Designing a nanobody against the strand edge of a methanogen Sm domain protein

The target is an Sm domain-containing protein from Methanomicrobia, and the binder is a nanobody. The site poses a mixed chemical problem. Positively charged side chains sit beside a proline, an exposed strand offers backbone hydrogen bonds, and close by lies a patch of aromatic and aliphatic surface. A binder has to answer the charge, pair with the strand and cover the greasy patch all at once. Structures and outcomes alike were computed; whether each mutation helped or hurt binding is a prediction that no experiment has checked.

Target sequence: MTDDKKEAEAGNENREEDGGKPRMPQFLPKLRGQQVMVRLNDGRPLTGRLIAYNAYEIVLESGPKTFLIFKHSIASIEVPKGILD

Starting nanobody sequence: QVQLQESGGGLVQPGGSLRLSCAASGSSNPIGVMGWYRQDPGKGRELVALISSGLKPDYAGSVKGRFTISRDNAKNTVYLEMSSLKPEDTAVYYCNADVLLRSGFQIIFWGQGTQVTVSS

Predicted structure:
């Protein structure tokens, strides 16, 4: 079976930009610039527009305020209808 | 400063085709994901298509099979080839791009938009 070889496509293809088949780890790009509600692990909601991100953090703009949120502190993100279709 | 400039919009009949272009200029930093969005007045921006720097496209369900996103990494330019256009595709089309800062942040920049009108 050629799919047993150490090709870029052997099973989980979540490596950056070289052949990723699963899209679940890459949902953040679909949220670029979108108004979202982030629920923190302690249950607090934060609503804002996603304006920047890195490997560990996201930045939401919420009216006059800007929030830097650590991804590991996020329990869930509520997104606009249809964004994940 | 990074600037994104869309072009190629216009008026077209239903069933017609258009090709949008968007060039990112003024950045010494690499450009990451580029995308196309569209917006009706008074509504939020709807994702149309994304393309990674590795040329991996992703499409909204409403345009899959009719629209093709592509990019030229040497020119930092993203394209949207739209075919089989419907009146529902009428919108202002915006491109955006991630600028990859040395800090590790990916900052999202937007273009000014280009109008696409599909009308009989």
């Amino acid at each position: 079976m050629t799919d047993d070889k150490k090709e870029a496509e052997a099973g989980n293809e979540n490596r950056e930009e070289d052949g990723g088949k699963p899209r679940m780890p890459q949902f953040l790009p679909k949220l670029r610039g979108q108004q979202v509600m982030v629920r923190l692990n302690d249950g607090r909601p934060l609503t804002g527009r996603l304006i920047a991100y890195n490997a560990y953090e996201i930045v939401l703009e919420s009216g006059p305020k800007t929030f830097l949120i650590f991804k590991h502190s996020i329990a869930s993100i509520e997104v606009p209808k249809g964004i994940l279709d | 400063q990074v600037q994104l400039q869309e072009s190629g919009g216009g008026l077209v009949q239903p069933g017609g085709s258009l090709r949008l272009s968007c060039a990112a200029s003024g950045s010494s930093n690499p450009i990451g994901v580029m995308g196309w969005y569209r917006q009706d007045p008074g509504k939020g921006r709807e994702l149309v298509a994304l393309i990674s720097s590795g040329l991996k496209p992703d499409y909204a369900g409403s345009v899959k099979g009719r629209f093709t996103i592509s990019r030229d990494n040497a020119k930092n330019t993203v394209y949207l080839e739209m075919s089989s256009l419907k009146p529902e595709d009428t919108a202002v089309y915006y491109c955006n791009a991630d600028v990859l800062l040395r800090s590790g942040f990916q900052i999202i920049f937007w273009g000014q938009g280009t109008q696409v009108t599909v009308s009989s």

Numbering runs sequentially along each chain, so nanobody positions do not follow an antibody scheme. In the starting model, the binder's CDR3 did much of the work. Its Asp98 formed a salt bridge with target Arg32 and a hydrogen bond to target Tyr53, while Asn96 also hydrogen-bonded to Arg32. Phe105 covered target Tyr53, Asn54, Glu57 and Val59. Gln106 and Ile108 made backbone-to-backbone hydrogen bonds with target Tyr53 and Ile51. In CDR2, Leu50 lay against target Pro29 and Lys30, and Asp58 formed a salt bridge with Lys30. Framework residues Tyr37, Arg45, Leu47 and Trp110 completed the contact.

The first candidate carried Leu50 to Gln and Asp58 to Trp in CDR2, with Asn96 to Glu in CDR3. It was a poorer predicted binder than the starting design, which remained the incumbent. Leu50 had given nonpolar contact, Asp58 a charge partner for target Lys30, and Asn96 a hydrogen bond to target Arg32. Exchanging a charged side chain for a neutral one at 58 probably cost that salt bridge, but the new complex was not modelled reliably and the mutations were not separated.

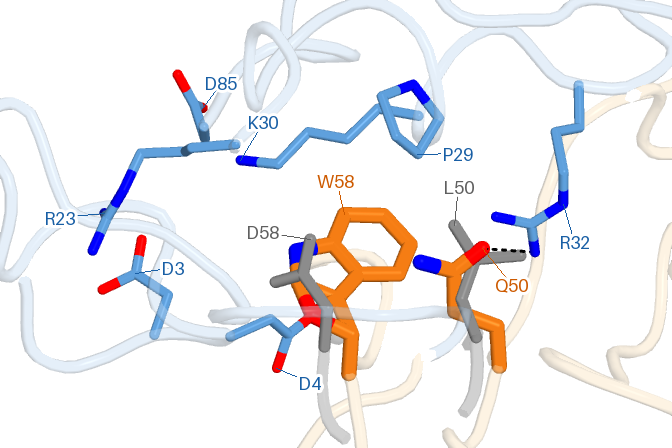
Leu50 to Gln and Asp58 to Trp, near target Pro29, Lys30 and Arg32, with the old side chains gray, the new ones orange and the target's residues blue. Dashes in these pictures mark polar contacts in a single prediction; a bond that most other predictions lack is treated as absent in the text.

The next candidate had one mutation, Lys56 to Arg in CDR2. The predicted effect was close to neutral, and the incumbent was kept. Lys56 had no lasting contact with the target; Arg56 came near target Arg23, which has the same charge, and the modelled pose shifted. Since the swap preserved the positive charge, a small effect is unsurprising.

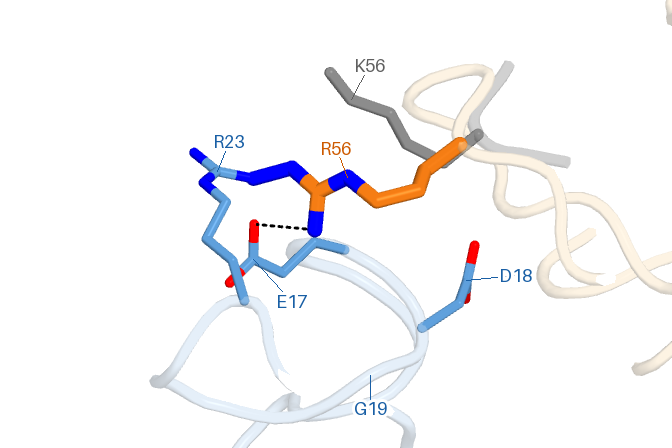
Lys56 to Arg, shown with target Glu17, Asp18, Gly19 and Arg23.

Val33 to Ile, in CDR1, was then tested alone. This mutation is predicted to strengthen binding, and it was carried forward. Val33 had touched target Arg32, to which its backbone also hydrogen-bonded. Ile33 kept both interactions and added contact with target Pro29. The slightly larger nonpolar side chain probably covered the proline better.

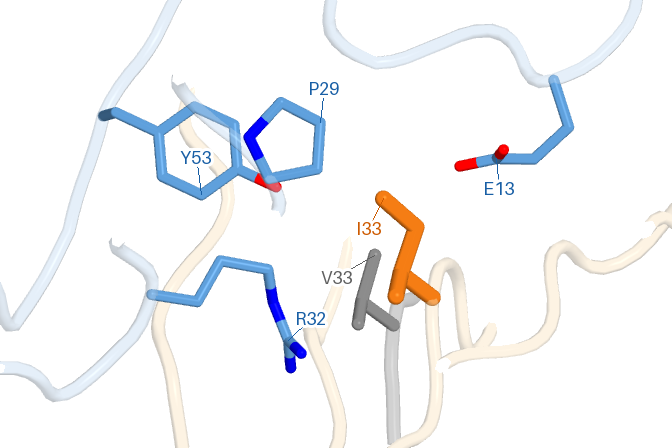
Val33 to Ile, shown with target Glu13, Pro29, Arg32 and Tyr53.

Another candidate paired Leu100 to Phe with Phe105 to Met, both in CDR3. Its modelled interaction was about as strong as the incumbent's, so neither mutation was adopted. Residue 100 had no lasting contact before or after. Met105 still covered target Tyr53, Asn54 and Val59, gaining Ala52 but losing Leu68. One nonpolar side chain replacing another may account for the small net change, although the pose also moved.

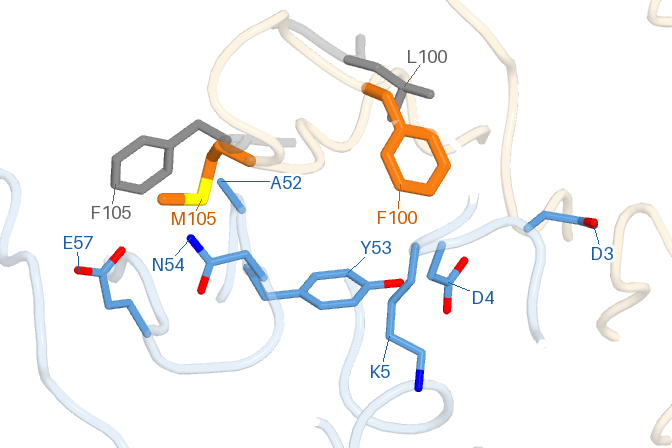
Leu100 to Phe and Phe105 to Met, shown with target Ala52, Tyr53, Asn54 and Glu57.

The following candidate combined Gly35 to Thr in CDR1 with Asp58 to Glu in CDR2. Binding is predicted to weaken greatly, and the incumbent stood. Gly35 had only grazed target Arg32, whereas Asp58 held the salt bridge with target Lys30. Glutamate keeps the negative charge, so charge loss cannot be the explanation; its longer side chain may not fit as well. The new contacts were too uncertain to read, and Gly35 to Thr may share the blame.

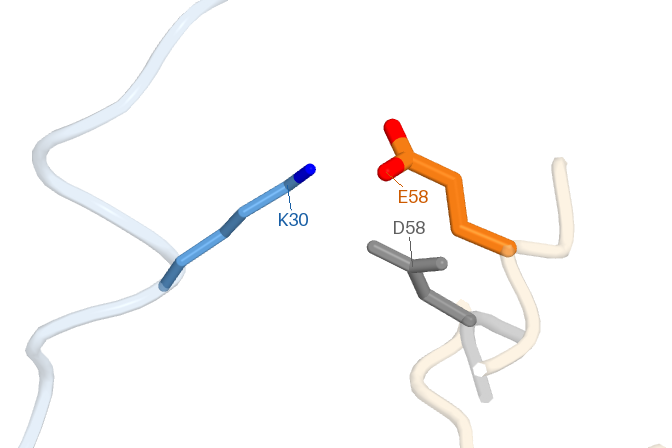
Asp58 to Glu, shown with target Lys30.

Asn96 to Val was examined by itself. It made a poorer predicted binder and was not kept. Asn96 had hydrogen-bonded to target Arg32; Val96 merely grazed that residue. The pose shifted too: Ile33 lost its contacts with Arg32, while Tyr37 exchanged a hydrogen bond to the backbone of Arg32 for one to the backbone of Pro29. Ile108 gained contact with target Leu50, but this evidently did not compensate. Valine's side chain cannot hydrogen-bond, which probably explains part of the loss.

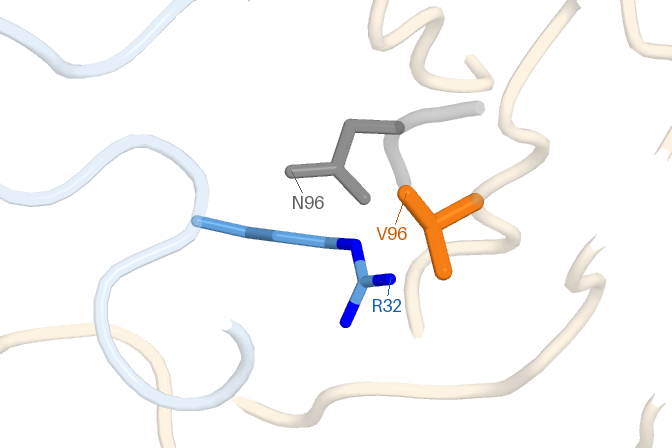
Asn96 to Val, shown with target Arg32.

Ile108 to Pro, in CDR3, was also a single mutation. The predicted effect is strongly negative, and isoleucine stayed. Ile108 had covered target Arg32, Ile51 and Tyr53 while its backbone paired with that of Ile51. Proline lacks the backbone N–H of other residues, so the strand pairing was probably disturbed, though the altered complex could not be placed with confidence.

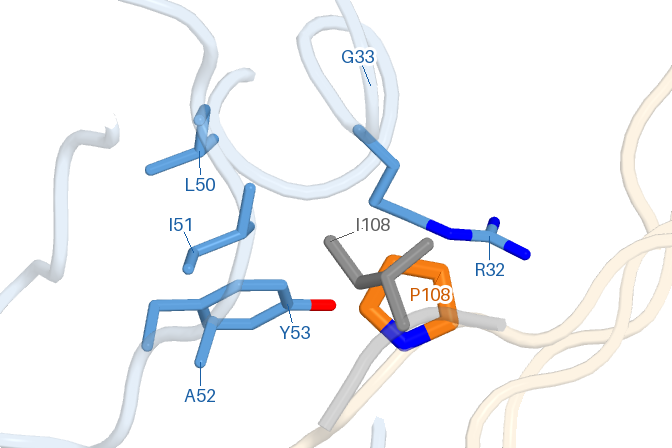
Ile108 to Pro, shown with target Arg32, Leu50, Ile51 and Tyr53.

A further candidate joined Ser53 to Thr and Lys56 to Arg in CDR2 with Gln106 to Phe in CDR3. It was a better predicted binder, and all three mutations entered the incumbent. Phe106 kept its backbone pairing with target Tyr53 and spread over Ala8, Glu9 and Asn12 as well, giving up the glutamine's side-chain hydrogen bond. Arg56 now formed a salt bridge with target Glu13 and reached Asn14 and Arg15, while residue 53 remained without lasting contact. Added aromatic surface at 106 is a plausible contributor, but no variant isolated it. Lys56 to Arg had been nearly neutral alone on the starting design.

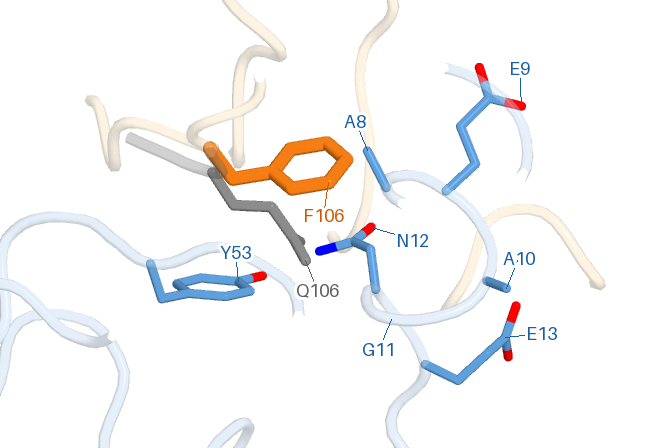
Gln106 to Phe, shown with target Ala8, Glu9, Asn12 and Tyr53.

Leu100 to Phe returned in the next candidate, this time with Phe105 to Trp. The modelled interaction became weaker, and both were left out. Trp105 touched the same target residues as Phe105, from Ala52 to Leu68. Phe100 lost Leu100's contact with target Ala8, and Ile33 and Asp98 lost contacts with Asn12. Tryptophan's greater bulk may have fitted less well, but the contacts do not settle the cause.

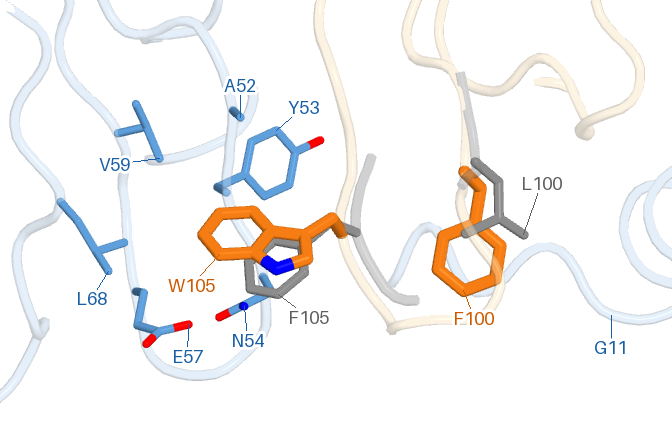
Leu100 to Phe and Phe105 to Trp, with the old binder laid onto the new pose, near target Ala52, Tyr53, Val59 and Leu68.

Leu55 to Gly in CDR2 and Ile107 to Val in CDR3 were tried together. The pair is predicted to strengthen binding, and both were carried forward. The contacts do not explain why. Residue 55 had no lasting contact in either form, and residue 107 only brushed target Ile51 and Ala52 before and after. The contacts with Asn12 and Ala8 that vanished in the previous candidate vanished here too, so their loss alone need not weaken predicted binding.

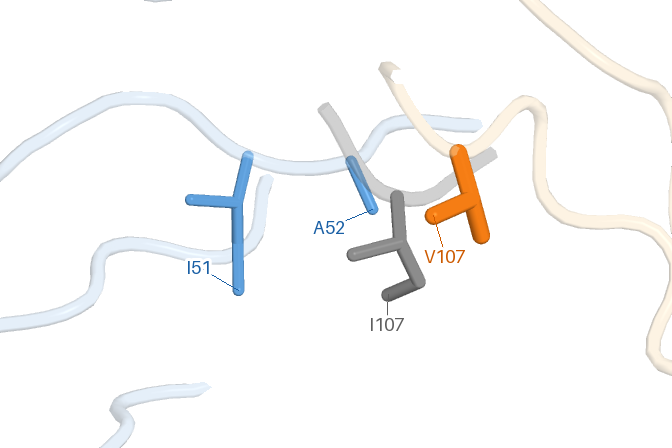
Ile107 to Val, shown with target Ile51 and Ala52.

The candidate after that held Gly54 to Val, Asp98 to Tyr and Phe106 to His. It was a far poorer predicted binder, and the incumbent was unchanged. Gly54 had made no lasting contact, but Asp98 held the salt bridge with target Arg32 and Phe106 covered target Tyr53. Tyrosine lacks aspartate's negative charge, so losing that salt bridge is a likely factor. The unreliable new model leaves the shares unknown.

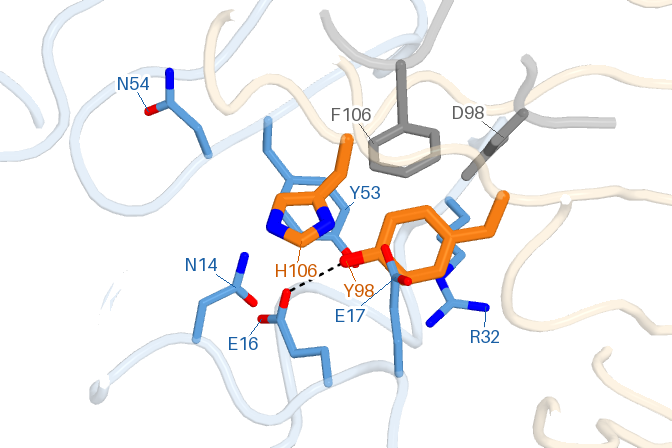
Asp98 to Tyr and Phe106 to His, shown with target Arg32, Tyr53 and Asn54.

Ile33 to Asp, Thr53 to Asn and Phe106 to Arg came next as a set. Predicted binding fell sharply, and none was retained. Ile33 had rested against target Pro29 and Arg32, and Phe106 against target Tyr53. Putting charge where nonpolar side chains had made contact probably hurt, even though aspartate is opposite in charge to Arg32. No dependable new contacts were available to test this.

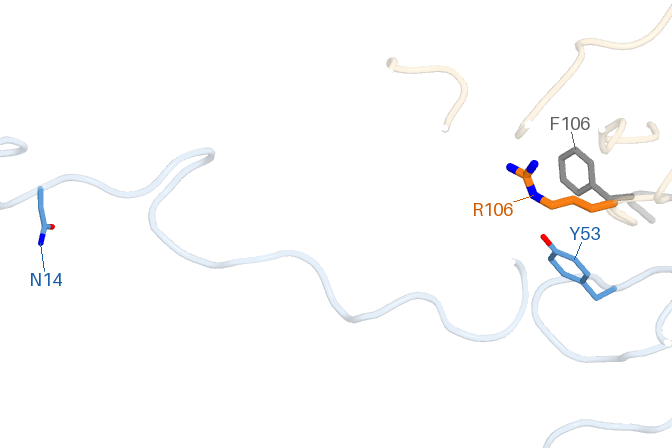
Phe106 to Arg, shown with target Asn14 and Tyr53.

Another set comprised Ile33 to Arg, Ser52 to Thr and Phe106 to Met. The predicted effect was again heavily negative, and the incumbent held. Ser52 had no lasting contact to lose. Arg33 would bring positive charge towards target Arg32, a likely source of repulsion, but the complex was not confidently modelled and the mutations came together.

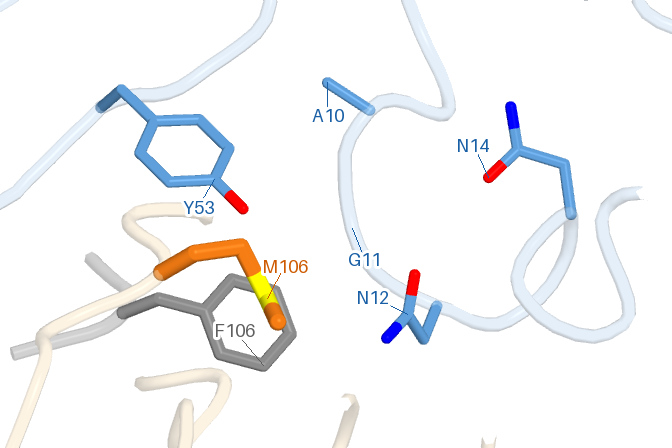
Phe106 to Met, shown with target Asn12, Asn14 and Tyr53.

Ile33 to Tyr, Asn96 to Ala and Phe106 to Met formed the next candidate. This combination is predicted to weaken binding severely, so it was rejected. Here the contacts could be read: Tyr33 still touched target Pro29 and Arg32, and Met106 kept both its backbone pairing and its contact with Tyr53. Ala96, however, lost the hydrogen bond to Arg32, and Leu50 lost contact with Lys30. Alanine's inability to replace asparagine's polar interaction is a reasonable partial explanation, though not an isolated one.

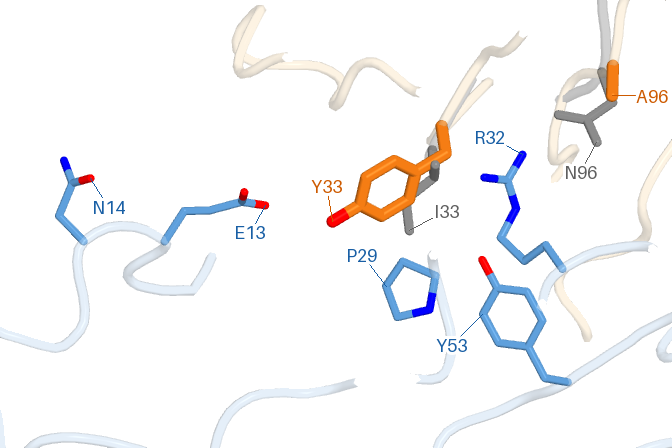
Ile33 to Tyr and Asn96 to Ala, shown with target Pro29, Arg32 and Tyr53.

Phe105 to Arg and Phe106 to Val were then paired in CDR3. The modelled interaction weakened drastically, and both phenylalanines stayed. Phe105 had covered a broad patch including target Tyr53, Val59 and Leu68. A charged arginine is probably a poor substitute on that largely nonpolar surface, but the new pose was unclear and Phe106 to Val may also have contributed.

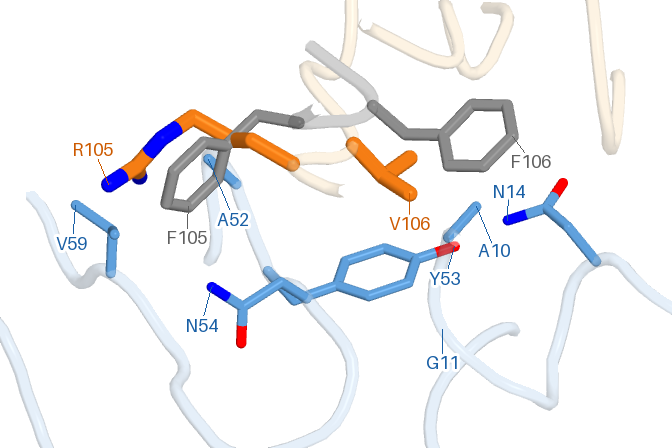
Phe105 to Arg and Phe106 to Val, shown with target Ala52, Tyr53, Asn54 and Val59.

Phe106 to Ile, Val107 to Gly and Ile108 to Ala altered three neighbours at once. The result was a much poorer predicted binder, and the incumbent survived intact. Phe106 and Ile108 had both paired through their backbones with the target and covered it with their side chains. Reducing nonpolar bulk along this stretch probably cost contact, but the model gave no trustworthy view of the replacements.

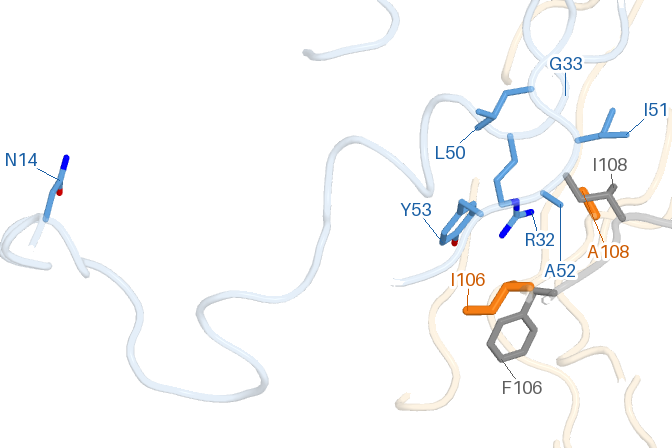
Phe106 to Ile and Ile108 to Ala, shown with target Arg32, Leu50, Ile51 and Tyr53.

Gly35 to Arg, Thr53 to Ser and Ile108 to Tyr made up the next candidate. Its predicted binding was far weaker, and no mutation was taken up. Gly35 had grazed target Arg32, and Ile108 had covered Arg32 and Ile51. Both Gly35 and Ile108 gained much larger side chains, so crowding is plausible, but the new arrangement was not resolved and no single culprit can be named.

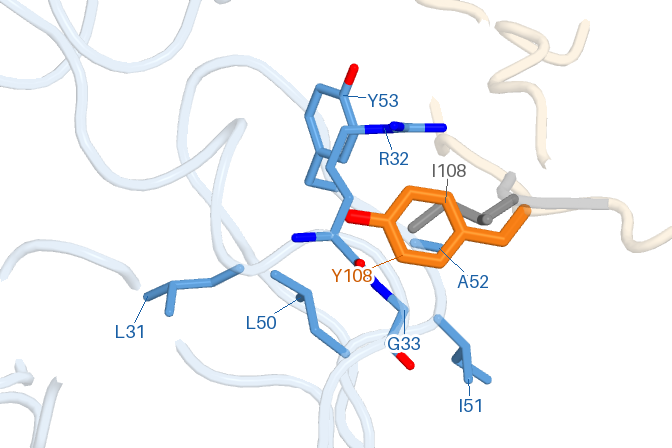
Ile108 to Tyr, with the variant laid onto the earlier design's pose, near target Arg32, Leu50, Ile51 and Tyr53.

The overall best was therefore the incumbent carrying Val33 to Ile, Ser53 to Thr, Leu55 to Gly, Lys56 to Arg, Gln106 to Phe and Ile107 to Val. It is predicted to bind far better than the starting design, with moderate confidence in its modelled interface.

Best design sequence: QVQLQESGGGLVQPGGSLRLSCAASGSSNPIGIMGWYRQDPGKGRELVALISTGGRPDYAGSVKGRFTISRDNAKNTVYLEMSSLKPEDTAVYYCNADVLLRSGFFVIFWGQGTQVTVSS

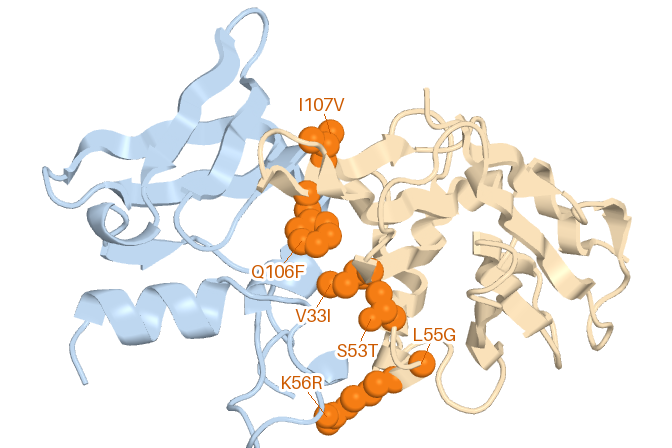
The whole complex, with the target pale blue, the binder pale orange and the side chains that differ from the start shown as orange spheres.

For the next binder, the predictions favor answering the target's positive charge without giving up nonpolar cover. Asp98 faces Arg32 and Asp58 faces Lys30. Both are best left as aspartate, although every test of them came in combination, and even glutamate at 58 was part of a failed pair. Asn96 has firmer support: valine alone weakened predicted binding, which favors a polar side chain able to hydrogen-bond with Arg32. Glutamate there also fared badly, but only in company.

Position 33 favors a compact nonpolar side chain against Pro29 and Arg32. Isoleucine beat valine directly, while aspartate, arginine and tyrosine appeared only in losing combinations. Leu50 supports the same area and is worth keeping, with the caution that its glutamine variant was not isolated.

Along the exposed strand, Ile108 should retain its nonpolar side chain and its backbone pairing with Ile51. Proline was strongly unfavorable alone; alanine and tyrosine failed in groups. Position 105 needs nonpolar cover for the patch around Tyr53, Val59 and Leu68. Phenylalanine is the safest choice, methionine was roughly neutral alongside another mutation, and arginine looks risky. At 106, phenylalanine came in with a winning group, and every later replacement belonged to a losing one. It is a sensible choice whose separate value remains unproven.

Avoid bulk at Gly35 as a precaution. Treat contacts with the target's N-terminal stretch as a bonus, since the best design lost several of them and still improved. The gains that accompanied Gly55 and Val107 are worth keeping, but their contacts offer no rule to generalize.